Biochemist: How does a nanobody grip a surface of small, greasy side chains interspersed with polar backbone groups? That is the problem posed by this site on a bacterial DUF1445 domain-containing protein.

The target sequence is: MIGCSFSFEAELLAAGIEVRHITEGVNVPMYNTNLPLQGAGALHGNMVVSMRPIPASQVAKAVEVTAAIPRVHGAPIHVGNPASLGIKDLSHPDYGDPVTIKDGELPVFWPCGVTPQNAIM

The starting nanobody is: EVKLVESGGGLVQPGGSLRLSCAASGFTDNYNYSGWYRQTPGKQRDLVADIISNGRTYYGDSVKGRFTISRDNTKNTVYLQMNSLKPEDTAVYYCARIDLEGYSLGLYWGQGTQVTVSS

Predicted structure:
């Protein structure tokens, strides 16, 4: 199981942005990408991302509210075109469950496997 | 330094046309997301139109069929062609760009350009 941090979802919800997998009661869809893991050295593997569809009118807000925390841990890494990440079909996630993407929504992608920003110290 | 500069605003009669431009400089990546927003005093910025890297566009309901967003990647410039302008289109128009900033996305705004539609 790949570990994912979802601490930014609280900021999305507080801003009035629906988190689709929560609404649908399913696990967040996650995808393998063509992006090599940063800092992994000689280890093999590519970054896994989670996806949340967000209405076009709210995409700028979603980036703004999640970027207030260190960029690596809160802000998304990609908006829109899944082909840029090597993702061929959003309806068939590599992990988790597919979610509905409505007309006028853009897929927004966050990294998985990143240490949670609100780590207990 | 990252910079977005809007131009092309002005005063125009109802039914007229304007073309806004948003020139970007200092960005090191391609065009993940570009958009035009507008704001009237006392209100939040509203999305007018946006375009993503594969050319997919979205338009707000009040401007569909009248406005067209486009992009010239060789000039790093995004345009908004506004036709059949109405008084309710009067606003400050801002361009926005979402693009890589290190390992994640950042949101960038221009300073805005005034569009006034009045007889």
């Amino acid at each position: 199981m790949i570990g994912c941090s979802f601490s930014f979802e609280a900021e999305l919800l507080a801003a009035g942005i629906e988190v689709r997998h929560i609404t649908e009661g399913v696990n967040v869809p996650m995808y393998n990408t063509n992006l090599p893991l940063q800092g992994a050295g000689a280890l093999h593997g590519n970054m896994v991302v989670s996806m949340r569809p967000i209405p076009a009118s709210q995409v700028a807000k979603a980036v703004e509210v999640t970027a207030a925390i260190p960029r690596v841990h809160g802000a998304p890494i990609h908006v829109g075109n899944p082909a840029s990440l090597g993702i061929k079909d959003l309806s068939h996630p590599d992990y988790g469950d597919p979610v509905t993407i409505k007309d006028g929504e853009l897929p927004v992608f966050w990294p998985c496997g990143v240490t949670p920003q609100n780590a207990i110290m | 330094e990252v910079k977005l500069v809007e131009s092309g605003g002005g005063l125009v009669q109802p039914g007229g046309s304007l073309r806004l431009s948003c020139a970007a400089s200092g960005f090191t990546d391609n065009y993940n997301y570009s958009g035009w927003y507008r704001q009237t005093p006392g209100k939040q910025r509203d999305l007018v139109a946006d375009i993503i890297s594969n050319g997919r566009t979205y338009y707000g309901d009040s401007v569909k069929g009248r406005f067209t967003i486009s992009r010239d990647n060789t000039k790093n410039t995004v345009y908004l062609q506004m036709n059949s302008l109405k008084p309710e289109d009067t606003a400050v128009y801002y361009c926005a760009r979402i693009d890589l900033e290190g390992y994640s996305l950042g949101l960038y705004w221009g300073q805005g350009t005034q569009v006034t539609v009045s007889s």

Structural biologist: The structures are predicted, and every verdict on binding comes from scoring their interfaces, not from measurement. Numbering is sequential along each chain, without an antibody scheme. At the start, the binder's framework residues Y37 and L47 rest on a target helix, CDR2 reaches target L106, and CDR1 and CDR3 meet the target strand from I77 to V79.

Biochemist: What happens with N to D at position 32, I to T at 52, N to S at 54 and I to L at 98?

Structural biologist: Binder N32 hydrogen-bonds to target H78 and the V79 backbone. Binder I52 touches target G80 and L106, N54 meets target N81, and I98 meets target V63. The variant scores far below the start, which remains our reference, the best design so far. It has no reliable pose, and no single mutation can be blamed.

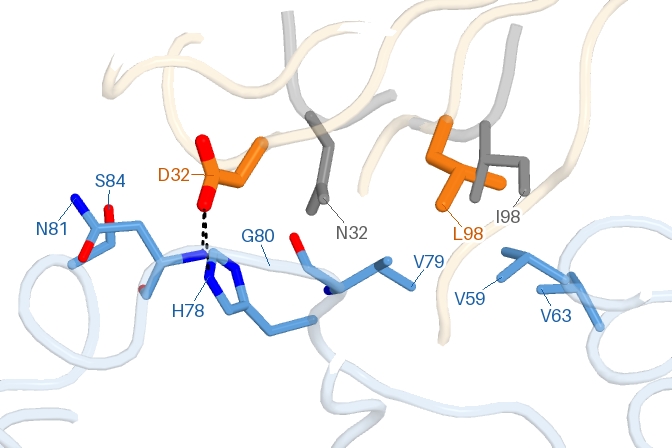
N to D at position 32 and I to L at 98 near target V63, H78 and V79, with old side chains gray, new ones orange and target residues blue. Throughout, dashed lines are the polar contacts of just the one model drawn; the text counts only contacts that most of the models share.

Biochemist: And I to L at position 52, N to D at 54, R to S at 56 and S to R at 104?

Structural biologist: Binder I52 and N54 sit as before, R56 grazes target E105, and S104 in CDR3 lies against target A75. This variant outperforms the start in silico and becomes the reference, carrying all four mutations forward. Its R104 hydrogen-bonds to the target's H73 backbone and lies against H73, A75 and P111. Binder L52 keeps target L106, though Y33 loses it, while D54 and S56 make little or no contact. Arginine's reach plausibly explains the gain, but that mutation is not isolated.

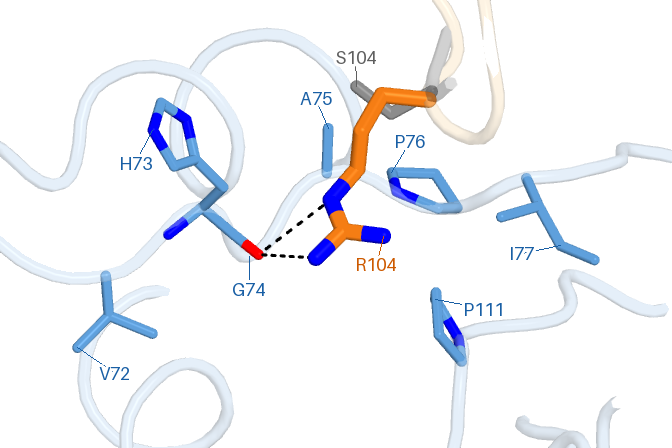
S to R at position 104, with target H73, A75 and P111.

Biochemist: What about L to H at position 105?

Structural biologist: This CDR3 leucine nestles among target V63, P76, I77 and H78, and its backbone hydrogen-bonds to that of P76. The variant is expected to be a far weaker binder. No dependable pose emerges, but a polar ring probably suits this largely nonpolar patch poorly.

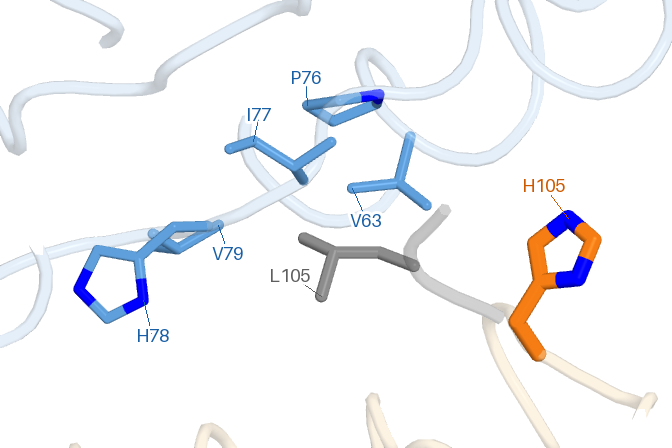
L to H at position 105, laid onto the reference pose near target V63, P76 and I77.

Biochemist: Suppose we combine N to Q at position 32, L to I at 100, Y to N at 103 and R to D at 104.

Structural biologist: Binder N32 bonds to the target's V79 backbone, L100 touches target I77, Y103 brushes target Q38, M47, I77 and P111, and R104 holds the target's H73 loop. The combination is far inferior by the score. Binder Q32 bonds to target H78, I100 has no lasting contact, and N103 skims target Q38 and I77. Binder D104 keeps only target A75. Shortening that side chain and reversing its charge may be costly, though the other mutations could contribute.

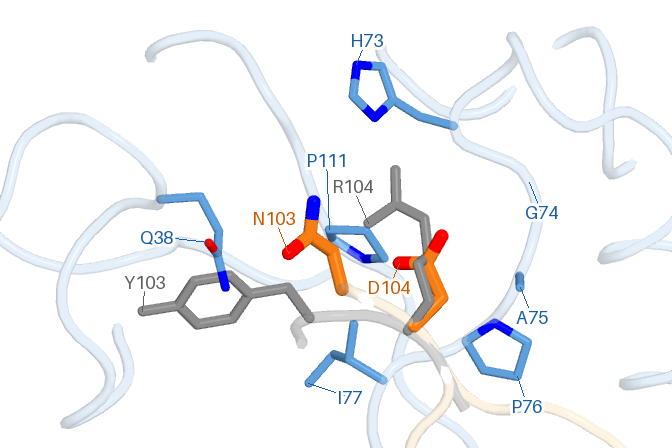
R to D at position 104 and Y to N at 103, with target Q38, H73 and A75.

Biochemist: How about N to T at position 32, L to Q at 52, Y to R at 58 and Y to R at 103?

Structural biologist: Binder N32 and Y103 sit as just described, while L52 and Y58 in CDR2 cover target L106 and A56, respectively. This variant underperforms heavily in silico and cannot be placed with confidence. Polar groups facing those nonpolar residues are one possible cause.

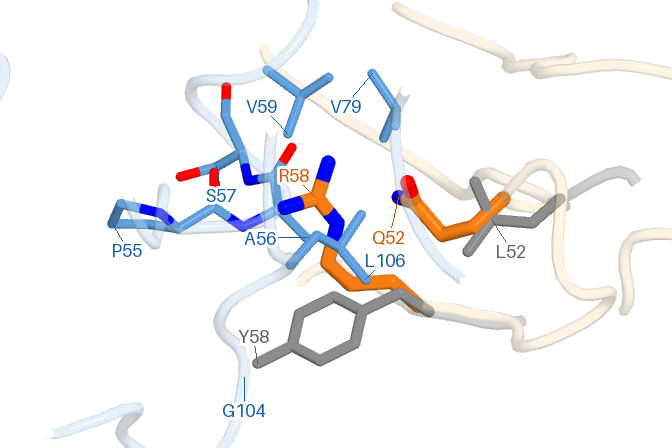
Y to R at position 58 and L to Q at 52, laid onto the reference pose near target A56 and L106.

Biochemist: What does D to P at position 50 do?

Structural biologist: Binder D50 only grazes target A56. Proline scores far below the reference and makes no stable contact. So faint a lost contact hardly explains the drop; proline may distort the backbone at the start of CDR2.

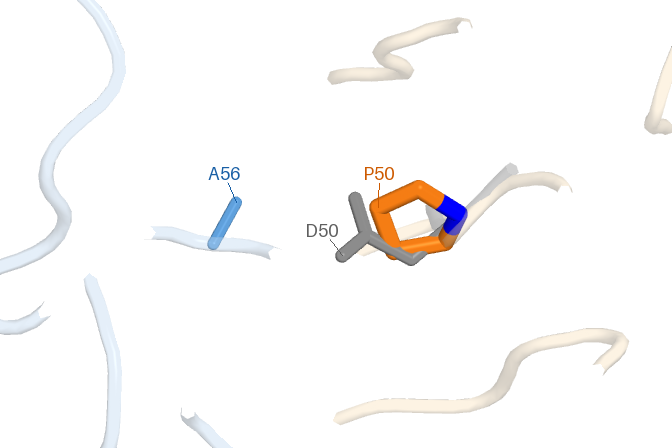
D to P at position 50, beside target A56.

Biochemist: And L to W at position 105?

Structural biologist: The leucine again sits between target V63 and the stretch from P76 to H78. With tryptophan, the nanobody is expected to be a much weaker binder, and its pose is uncertain. Taken with histidine, this suggests that the spot selects for leucine's size and shape as well as its greasiness.

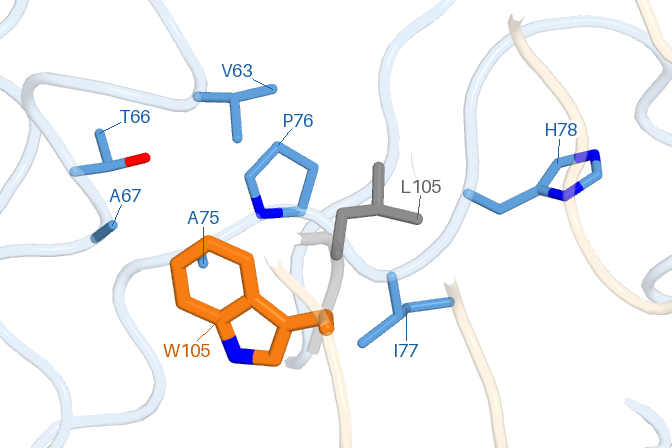
L to W at position 105, among target V63, A67, P76 and H78.

Biochemist: What comes of Y to V at position 58?

Structural biologist: Binder Y58 rests on target A56. The variant scores above the reference and replaces it, so V58 is carried forward. Valine touches the same alanine, so the contacts do not explain the gain. Perhaps a compact side chain fits more easily against the helix.

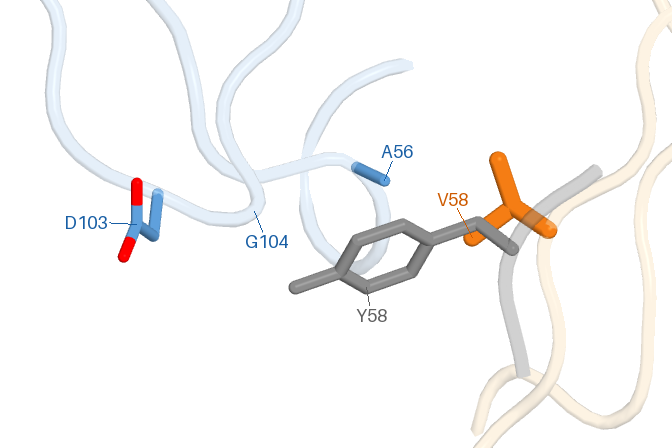
Y to V at position 58, with target A56, D103 and G104.

Biochemist: How does L to R at position 100 fare?

Structural biologist: In the new reference, binder L100 just brushes target I77. Arginine underperforms in silico. It hydrogen-bonds to target H78 and the I77 backbone, and binder Y103 gains a bond to the target's P36 backbone, but binder R104 loses its packing against target A75. The new bonds may not repay that loss and the cost of stripping water from a charge.

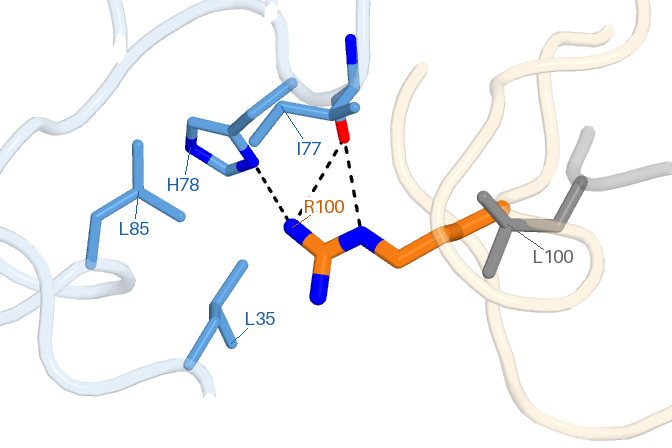
L to R at position 100, near target I77 and H78.

Biochemist: And N to I at position 32?

Structural biologist: Binder N32 has no persistent target contact in this reference. The variant is inferior by the score. Isoleucine reaches target V79, but binder R104 loses its bond to the target's A75 backbone and its contact with P111. As with the previous variant, a local gain seems to unsettle CDR3.

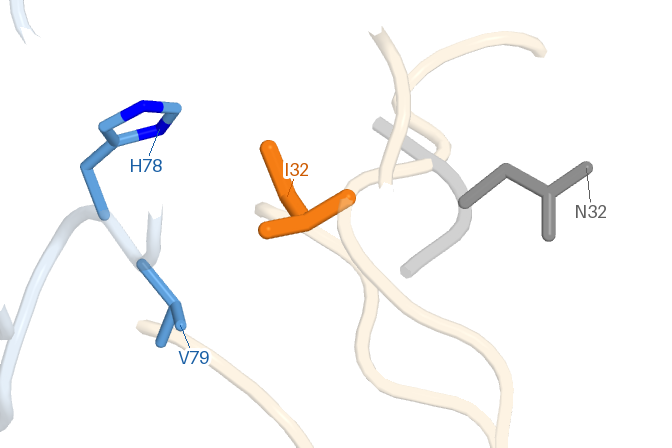
N to I at position 32, with the old binder laid onto the new pose near target H78 and V79.

Biochemist: What about Y to F at position 31?

Structural biologist: Y31 in the binder's CDR1 lies against target H78 and hydrogen-bonds to both that residue and the V79 backbone. Phenylalanine scores below the reference. It holds no steady contact, and binder Y33 loses target V59. Only the hydroxyl is removed, so its bonds probably keep the ring in place.

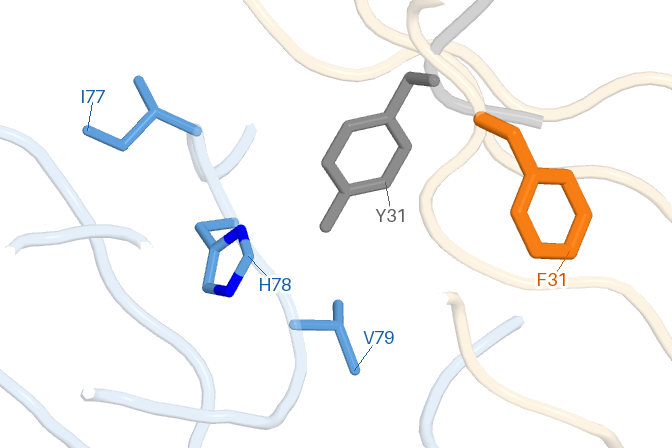
Y to F at position 31, beside target I77, H78 and V79.

Biochemist: And Y to L at position 31?

Structural biologist: That replaces the same tyrosine at target H78 and V79. The variant falls far below the reference in score. Leucine also fails to engage, and binder Y33 again loses target V59. The larger drop hints that the ring has value too, although the contacts do not distinguish the two replacements.

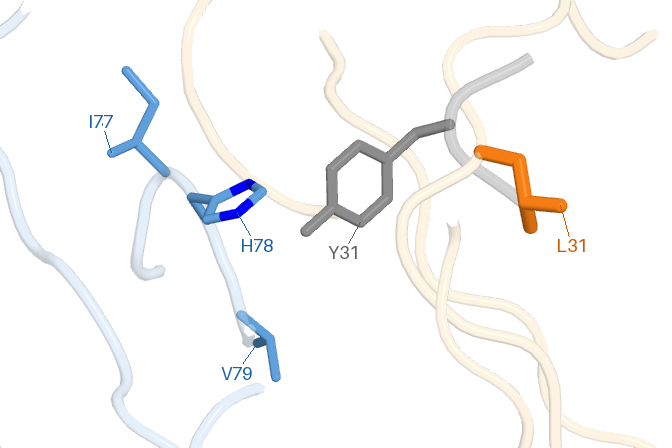
Y to L at position 31, beside target I77, H78 and V79.

Biochemist: Take Y to M at position 31, Y to I at 33, L to N at 52 and G to I at 106.

Structural biologist: Binder Y31 holds the target strand, Y33 covers target V59 and V79, L52 meets target L106, and G106 lightly touches target V63. This is expected to be a far weaker binder, with no trustworthy pose. Losing Y31 fits the single mutations there, but the others may add to the damage.

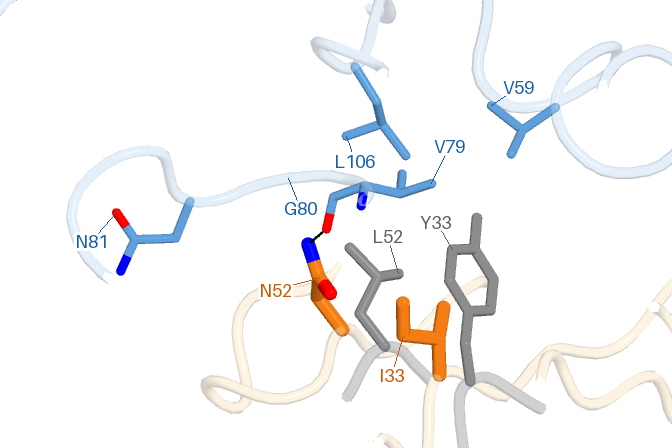
Y to I at position 33 and L to N at 52, with target V59, V79 and L106.

Biochemist: What of Y to H at position 31, D to S at 54, Y to L at 103 and R to I at 104?

Structural biologist: Besides Y31 on the strand, binder D54 skims target N81 and Y103 rests on target Q38. Binder R104 now bonds to the backbone of target V72 and A75 while contacting H73, A75 and P111. The variant underperforms by a wide margin in silico. Its placement is unresolved; plausibly it suffers from replacing both Y31 and R104.

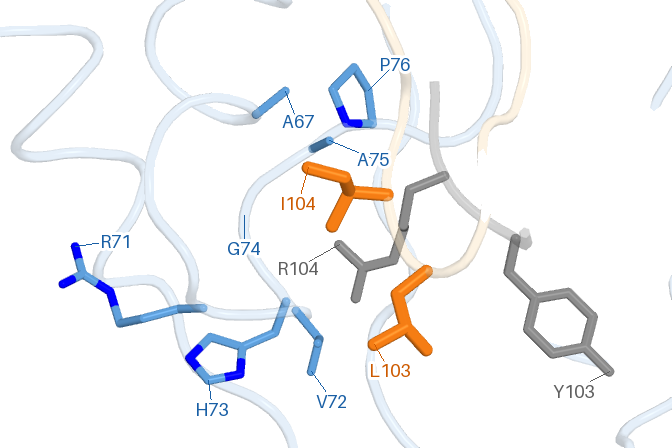
R to I at position 104 and Y to L at 103, laid onto the reference pose near target V72, H73 and A75.

Biochemist: How about Y to P at position 33?

Structural biologist: Binder Y33 spans target V59 and V79. Proline is far inferior by the score and yields no convincing pose. It removes both a broad ring and a backbone NH, so packing and loop shape may each suffer.

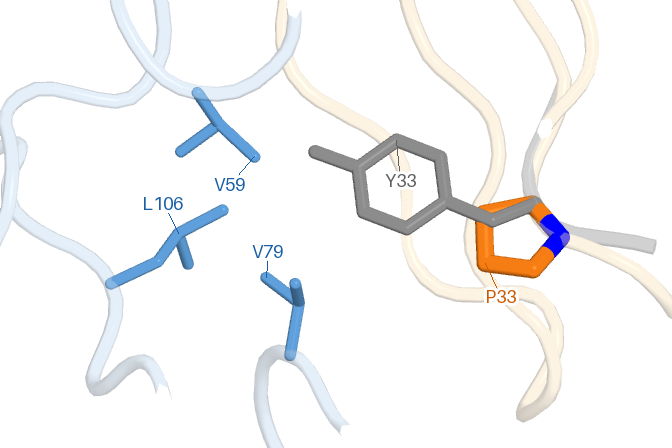
Y to P at position 33, laid onto the reference pose near target V59, V79 and L106.

Biochemist: And L to Y at position 52, S to T at 53, D to F at 54 and R to N at 104?

Structural biologist: Binder L52 touches target L106, S53 and D54 graze target H78 and N81, respectively, and R104 grips the target loop. The variant scores far below the reference, with no reliable pose. The rings could crowd CDR2, and asparagine may be too short for the loop, but these effects cannot be separated.

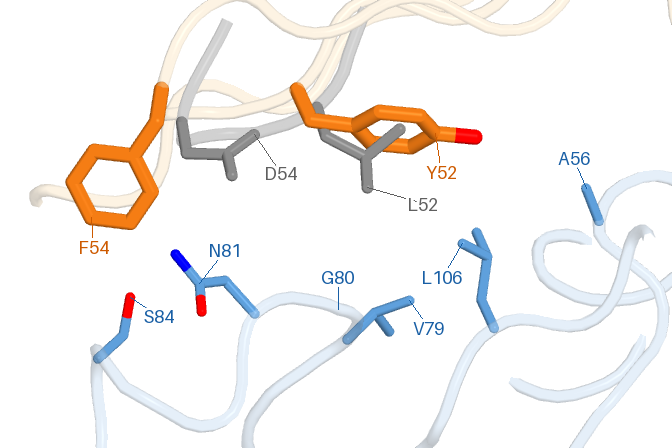
L to Y at position 52 and D to F at 54, laid onto the reference pose near target V79, N81 and L106.

Biochemist: Which design is best overall?

Structural biologist: The one with I to L at position 52, N to D at 54, R to S at 56, Y to V at 58 and S to R at 104. It far outperforms the start in silico, and its predicted interface is moderately confident.

Its sequence is: EVKLVESGGGLVQPGGSLRLSCAASGFTDNYNYSGWYRQTPGKQRDLVADILSDGSTVYGDSVKGRFTISRDNTKNTVYLQMNSLKPEDTAVYYCARIDLEGYRLGLYWGQGTQVTVSS

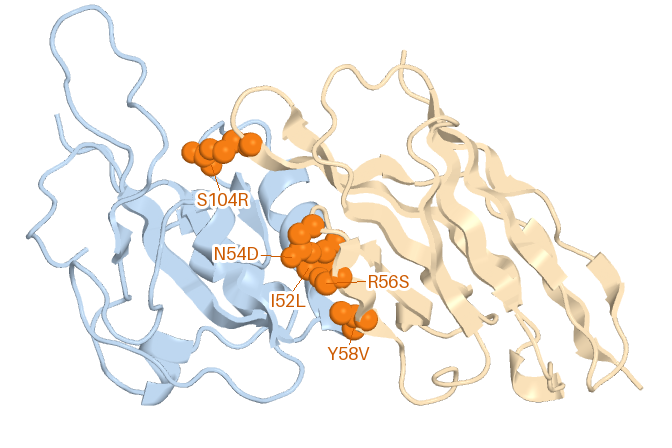
The whole final complex, with the target pale blue, the binder pale orange and side chains that differ from the start as orange spheres.

Biochemist: So what does this target want from a binder?

Structural biologist: The predictions favor tyrosine at binder position 31, bonding to target H78 and the V79 backbone, and leucine at 105, fitted against target P76 to H78. Arginine at 104 appears to suit the target's V72 to A75 loop, though that evidence comes from combined mutations. Around these, the models favor nonpolar packing: Y33 on target V59 and V79, L52 on target L106, and a compact V58 on target A56. Binder Y37, L47 and L107 also cover the helix, but are untested.

The predictions argue against histidine or tryptophan at 105, proline at 33 or 50, and losing the hydroxyl at 31. They also disfavor new contacts at 32 or 100 that come with a looser hold by R104.